Design review of a nanobody against austinoid biosynthesis clusters protein S

The target was austinoid biosynthesis clusters protein S from Penicillium brasilianum, and the binder was a nanobody of 112 residues. Every structure and binding outcome described here came from computation rather than experiment.

Target sequence: MSIRERLLATVSQYIAAYNEFDPSAMKTVRTPTCLSHGIAPTCKFTQSVEEHTRHMMLSRGVFRSVNASIVDDDTTVVDEVSRHVVVKVKIRCETTVGPYENEAIFIMAMDEEGALVDGIFQFLDTARFQQFQGRLDEAQESKN

Starting nanobody: EVQLVESGGGLVQAGGSLRLSCVASGIKLFALFVAWYRQPPGNERDWVATIGVVNSDYADSVKGRFTVSRDNAKNTLYLQMNSLEPEDTATYYCWDHFNNIWGQGTLVTVSS

Numbering is sequential along each chain and follows no antibody scheme. The site was largely helical, with one side running from target Glu51 to Val62 and another from Phe129 to Gln140. Beside them lay a loop and strand spanning Thr42 to Gln47.

In the starting model, the binder's CDR1 reached both helical regions, CDR2 lay against target Leu58, Gly61 and Val62, and CDR3 met the loop and strand. Each round edited the template, meaning the best design so far, and edits were carried forward only when they improved on it.

Round 1 made N55E in CDR2, which left predicted binding as it was. Both asparagine and glutamate only grazed target Leu58, so the added charge probably had little to act on.

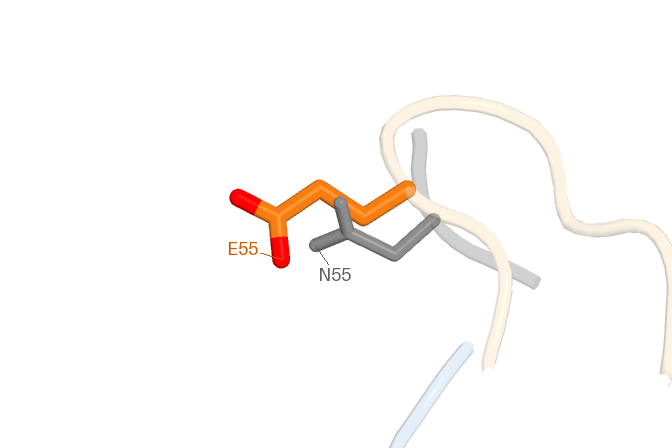
N55E, with no target residue near enough to draw; close-ups show old side chains in gray, new ones in orange and target residues in blue. Throughout, dashed lines are the polar contacts of just the one model drawn; the discussion ignores those that don't recur across predictions.

Round 2 tried H97F in CDR3, and predicted binding moved in neither direction. Either ring rested against target Gln47, suggesting that this contact did not need histidine's polar nitrogens.

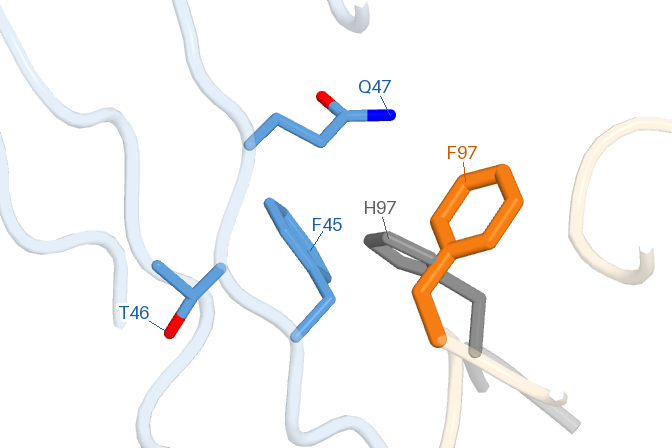
H97F with target Phe45, Thr46 and Gln47.

In round 3, with A31T in CDR1, modelled recognition of the target improved over the template. Alanine had only brushed target Gln133 and Gln140, whereas threonine hydrogen-bonded to Asp137 through both backbone and side chain. A hydroxyl suits a carboxylate, and this gain apparently outweighed the loss of a hydrogen bond from binder Arg70 to target Gln140. A31T entered the template.

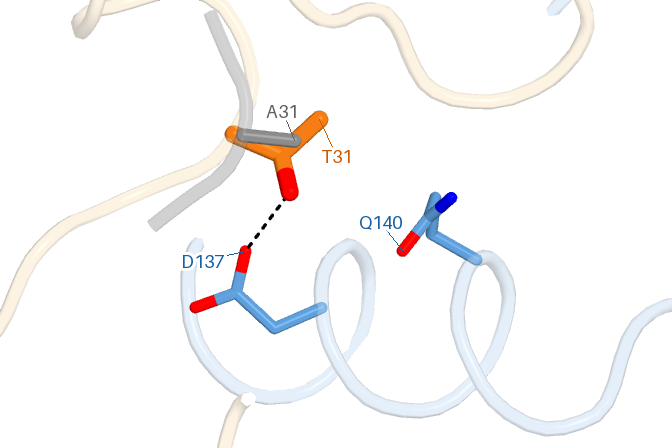
A31T with target Asp137 and Gln140.

Round 4 combined T50E and F98I, and predicted binding trailed the template's by far. Binder Thr50 had lain against target Leu58, while binder Phe98 had touched Thr42, Cys43, Phe129 and Gln130 and shared a backbone hydrogen bond with Lys44. The variant could not be placed reliably. A charge beside leucine and the loss of a broad ring were both plausible causes.

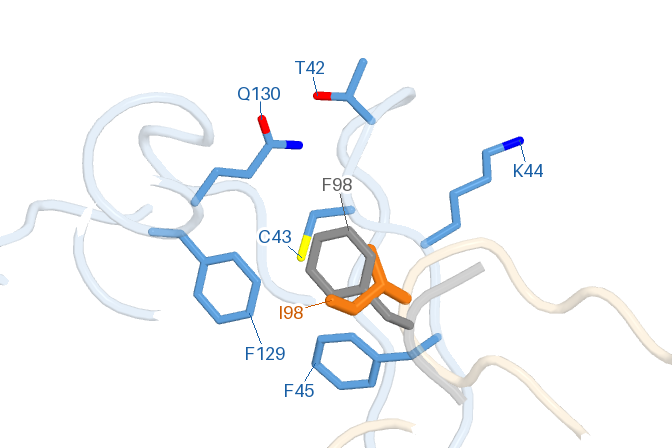
F98I with target Thr42, Cys43, Lys44, Phe45, Phe129 and Gln130.

Carrying G52L and H97I in round 5, the modelled complex appeared far less stable than the template. Binder Gly52 had been just within reach of target Leu58 and Gln140, and binder His97 now lay against Glu51. No dependable model of the variant emerged, so crowding by the new leucine and a poor fit of the branched isoleucine remained guesses.

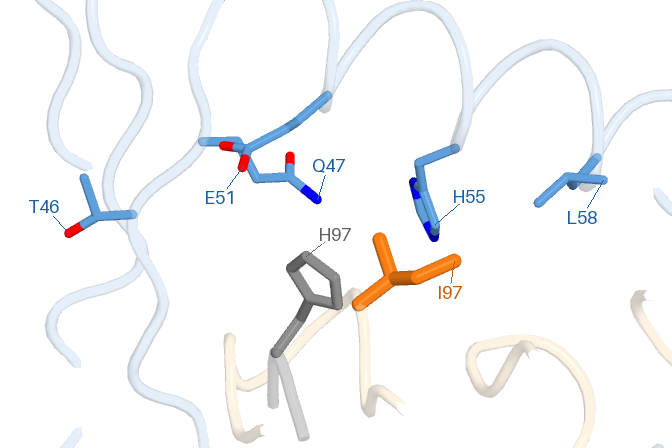
H97I with target Gln47, Glu51, His55 and Leu58.

Round 6 made F30I and F33Y in CDR1, which weakened predicted binding. Ile30 kept the contact with target Gln133. Tyr33 still met target His55 and Phe129 but exchanged Gln133 for Phe45. A smaller surface at position 30 or a partly buried hydroxyl at 33 may have been costly, though the contacts did not settle it.

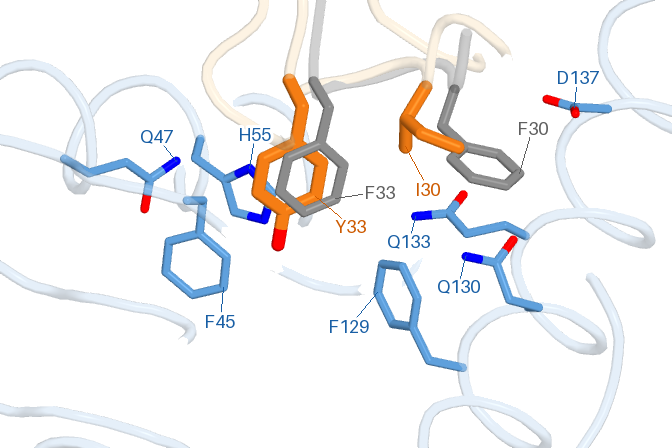
F30I and F33Y with target Phe45, His55, Phe129 and Gln133.

Round 7 paired F30N with F98Y, and predicted binding moved sharply downward. The binder's Phe30 had rested on target Gln133, and its Phe98 between the Cys43 loop and Phe129. Both edits added polarity where plain rings had packed, but the variant's position was too uncertain to show what broke.

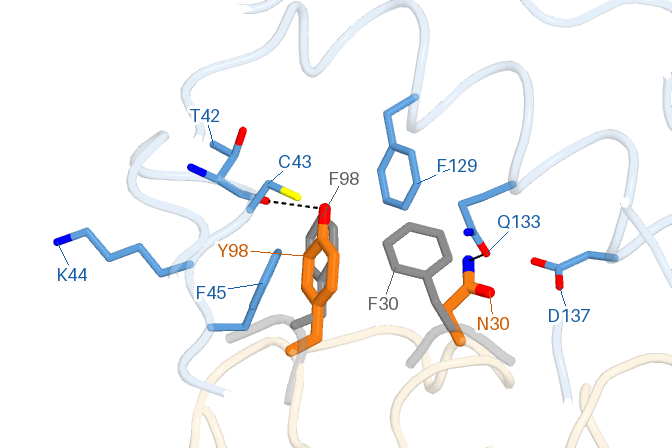
F30N and F98Y with target Cys43, Phe45, Phe129 and Gln133.

In round 8, with V34Q in CDR1, computed recognition was greatly improved over the template. Neither valine nor glutamine made lasting contact with the target, but their neighbours shifted. Binder Leu32 left target His55 and Leu58 for Leu136 and gained a backbone hydrogen bond to Gln133, while binder Thr31 settled against Asp137. The effect was probably indirect, through the seating of the loop. V34Q joined A31T in the template.

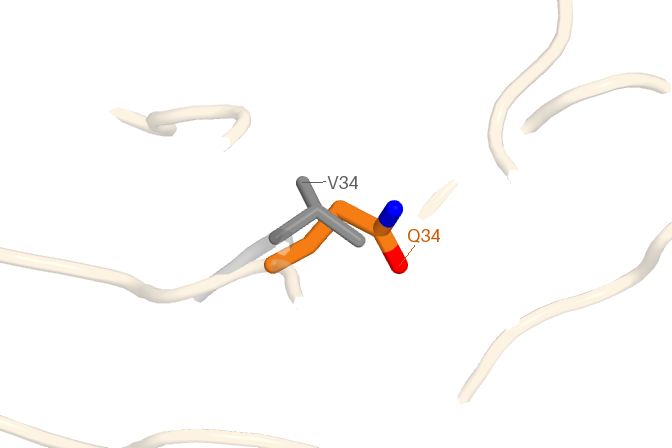
V34Q, with no target residue near enough to draw.

Round 9 tested W95S in CDR3, and expected binding fell far behind the template's. Tryptophan had leaned on target His55, whereas serine found no consistent partner. Binder His97 also lost target Phe45, and binder Thr31 and Leu32 loosened their hold on Asp137 and Gln133. The large indole may therefore have braced both loops.

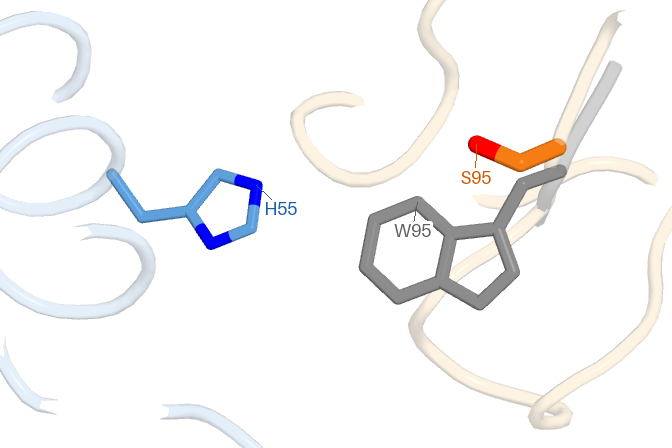
W95S with target His55.

With L32M and F98H in round 10, the predicted complex looked less stable than the template. Met32 kept target Leu136 and added Phe129, but lost the backbone hydrogen bond to Gln133. His98 retained target Lys44 and Phe129 while giving up Cys43 and Phe45. The smaller, more polar ring may have suited that hydrophobic patch poorly, although neither edit was isolated.

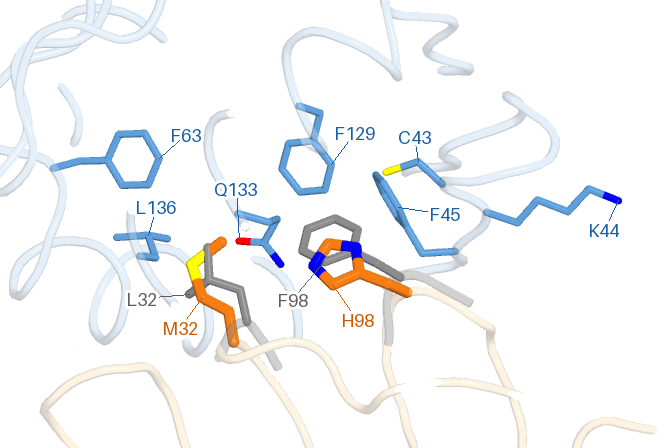
L32M and F98H with target Cys43, Phe45, Phe129, Gln133 and Leu136.

Round 11 made F98L alone, which weakened computed binding. Leucine preserved the backbone bond to target Lys44 but lost the packing against Cys43, Phe45 and Phe129, and binder Leu32 lost its bond to Gln133. Hydrophobicity alone seemed insufficient, perhaps because a flat ring better bridged the two target phenylalanines.

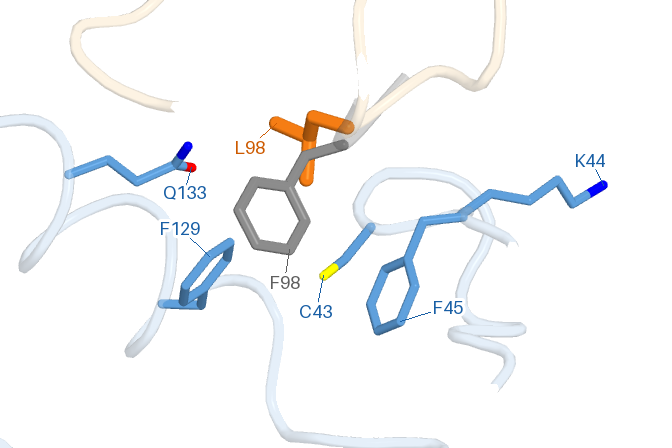
F98L with target Cys43, Lys44, Phe45 and Phe129.

Round 12 tried T31G, and the direction of predicted binding was downward. Threonine had hydrogen-bonded to target Asp137 and lain against it and Gln140, whereas glycine merely skimmed Leu136. The salt bridge from binder Lys28 to Asp137 also disappeared. New packing by nearby binder residues apparently did not repay these polar losses.

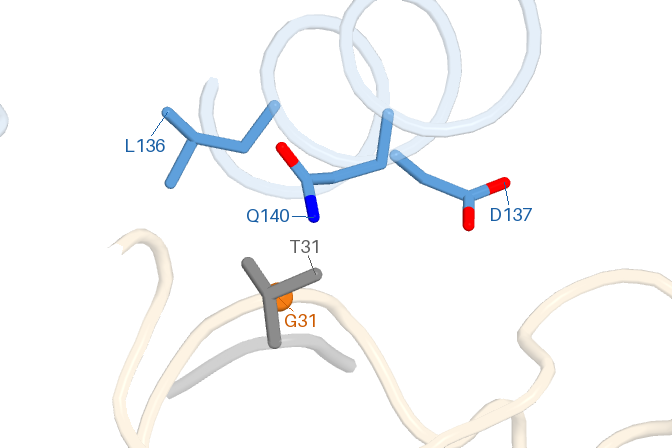
T31G with target Leu136, Asp137 and Gln140.

In round 13, with F30Y and T31F, modelled recognition was much poorer than in the template. The ring at binder position 30 moved from target Gln133 to Asp137. Phe31 covered target Leu136, Asp137 and Gln140 but made none of threonine's hydrogen bonds. Covering a carboxylate without satisfying it is generally costly, though either edit could have contributed.

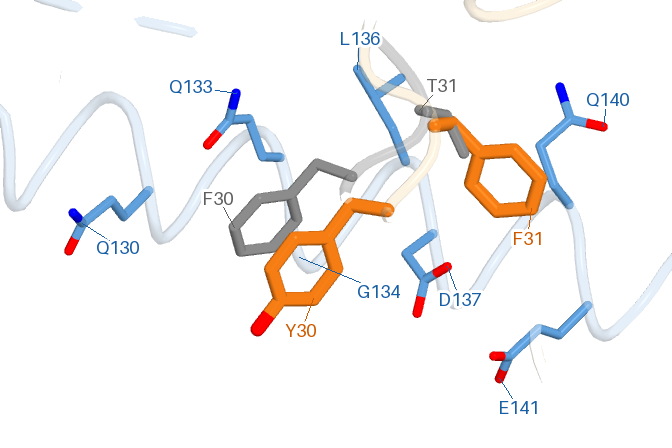
F30Y and T31F with target Gln133, Leu136, Asp137 and Gln140.

Round 14 combined T31I with N100K, and computed binding trailed the template's by a wide margin. Isoleucine lacked the hydroxyl that had engaged target Asp137, and lysine put a long, charged chain where binder Asn100 had met target Phe45. With no trustworthy placement of the variant, neither explanation could be checked.

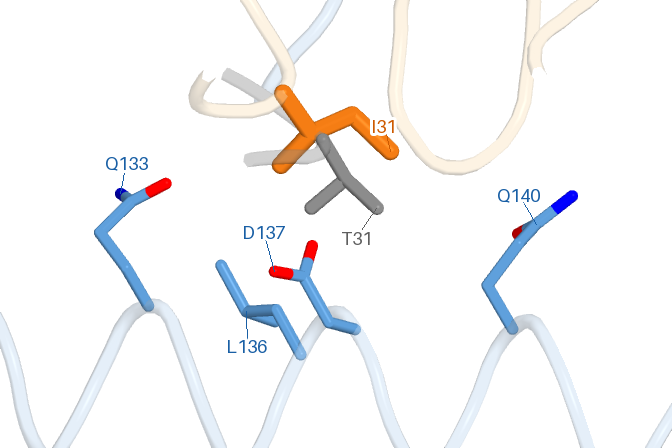
T31I with target Gln133, Leu136, Asp137 and Gln140.

Carrying L32M and H97F in round 15, the modelled complex appeared more stable than the template. Met32 reached target Phe63 in place of leucine's contacts with Gln133 and Leu136, while Phe97 kept histidine's partners, target Phe45, Gln47 and His55. Binder Phe30 gained target Phe129, and binder Thr31 gained Leu136 and a backbone bond to Gln133, although binder Trp95 lost His55. Flexible methionine and a more hydrophobic ring may have fitted these aromatic surroundings better. Neither edit was tested alone on this template, so the credit went to the pair, and both were carried forward.

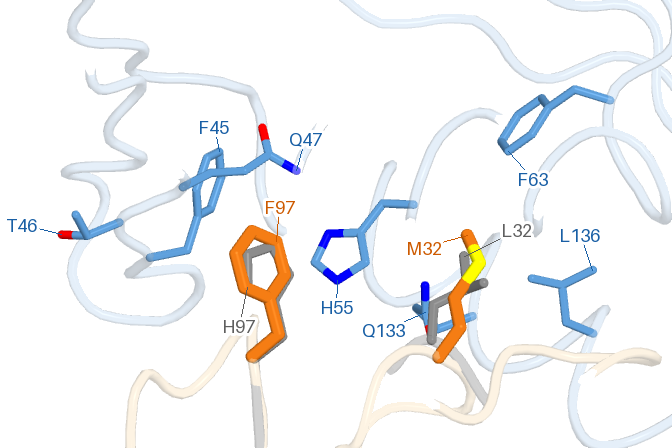
L32M and H97F with target Phe45, Gln47, His55, Phe63 and Leu136.

Round 16 made F97R, which severely weakened predicted binding. Phenylalanine had sat among target Phe45, Gln47 and His55, and the arginine variant yielded no credible arrangement. A space that had accepted histidine and phenylalanine probably suited a compact ring better than a long cation.

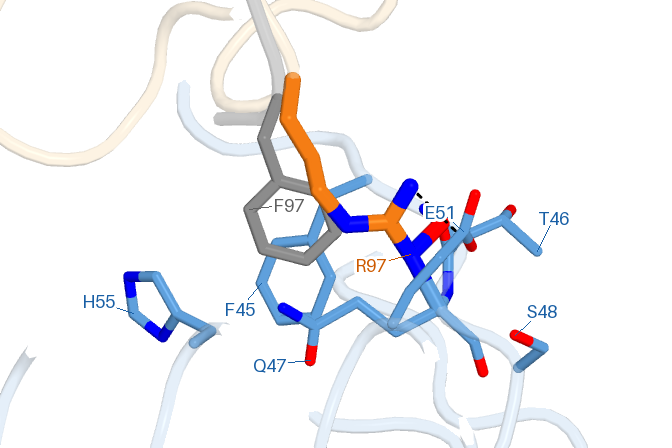
F97R with target Phe45, Gln47, Glu51 and His55.

Round 17 tested F98N, and expected binding went down. Asparagine held the backbone bond to target Lys44 and added a hydrogen bond to Gln133, but gave up Cys43, Phe45 and Phe129. CDR1 also rearranged, with binder Phe30 losing target Phe129. The new polar contact seemed a poor trade for aromatic packing.

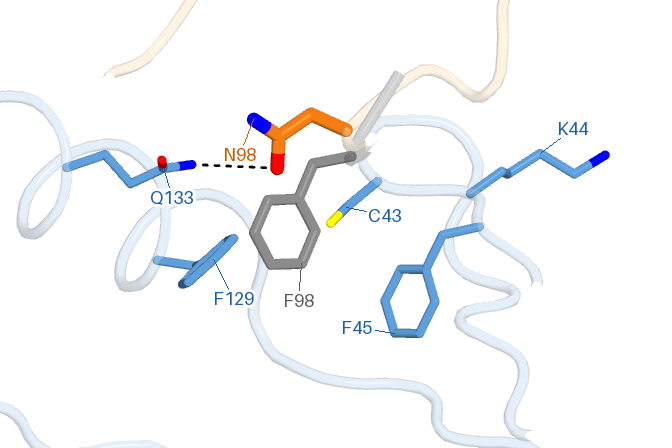
F98N with target Cys43, Lys44, Phe45, Phe129 and Gln133.

In round 18, with F97Y and F98E, predicted recognition was far poorer than in the template. Tyr97 kept the same target partners, while Glu98 held target Lys44 and Phe129 but lost Cys43 and Phe45. Binder Met32 also left target Phe63. A charge in the hydrophobic patch was a likely burden, but a cost from the tyrosine hydroxyl could not be excluded.

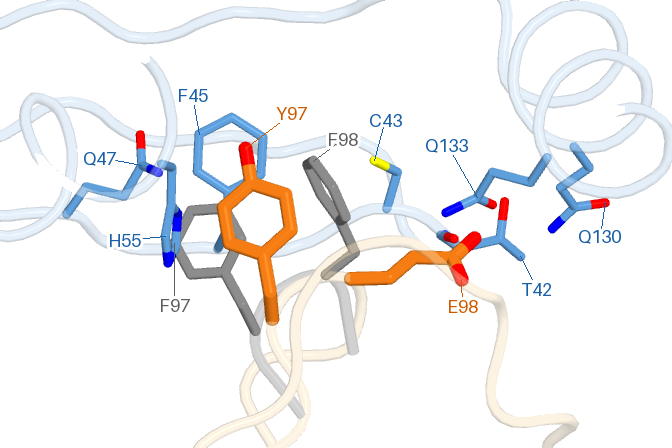
F97Y and F98E with target Cys43, Phe45, Gln47 and His55.

The best design overall was the template from round 15, carrying A31T, L32M, V34Q and H97F. Its interface was modelled with confidence, and its predicted binding was far better than that of the start.

Final nanobody: EVQLVESGGGLVQAGGSLRLSCVASGIKLFTMFQAWYRQPPGNERDWVATIGVVNSDYADSVKGRFTVSRDNAKNTLYLQMNSLEPEDTATYYCWDFFNNIWGQGTLVTVSS

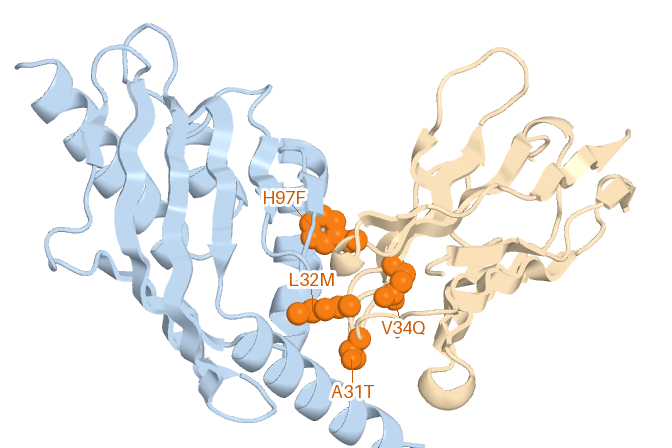
The final complex, with the target in pale blue, the binder in pale orange and side chains that differ from the start as orange spheres.

The predictions favored an aromatic CDR3. Binder Phe98 bridged target Cys43, Phe45 and Phe129, with its backbone bonded to Lys44, and every variant replacing it fared worse. Position 97 suited a compact ring against target Phe45, Gln47 and His55. Position 95 did much better with tryptophan, finally seated against target Glu51, than with serine.

In CDR1, they favored a small hydrogen-bonding threonine at 31, which ended up bonded to target Gln133 and resting on Leu136 and Asp137, and glutamine at 34 despite its lack of steady contact. Met32 was favored in company with Phe97. Binder Phe30 and Phe33 were best retained, though changed only in pairs. The salt bridge from binder Lys28 to target Asp137 and the packing of binder Trp47, Thr50, Val53 and Val54 along target Arg54 to Val62 also supported the modelled interface. The predictions argued against charge at 97, smaller or more polar side chains at 98, loss of bulk at 95 and loss of the hydroxyl at 31.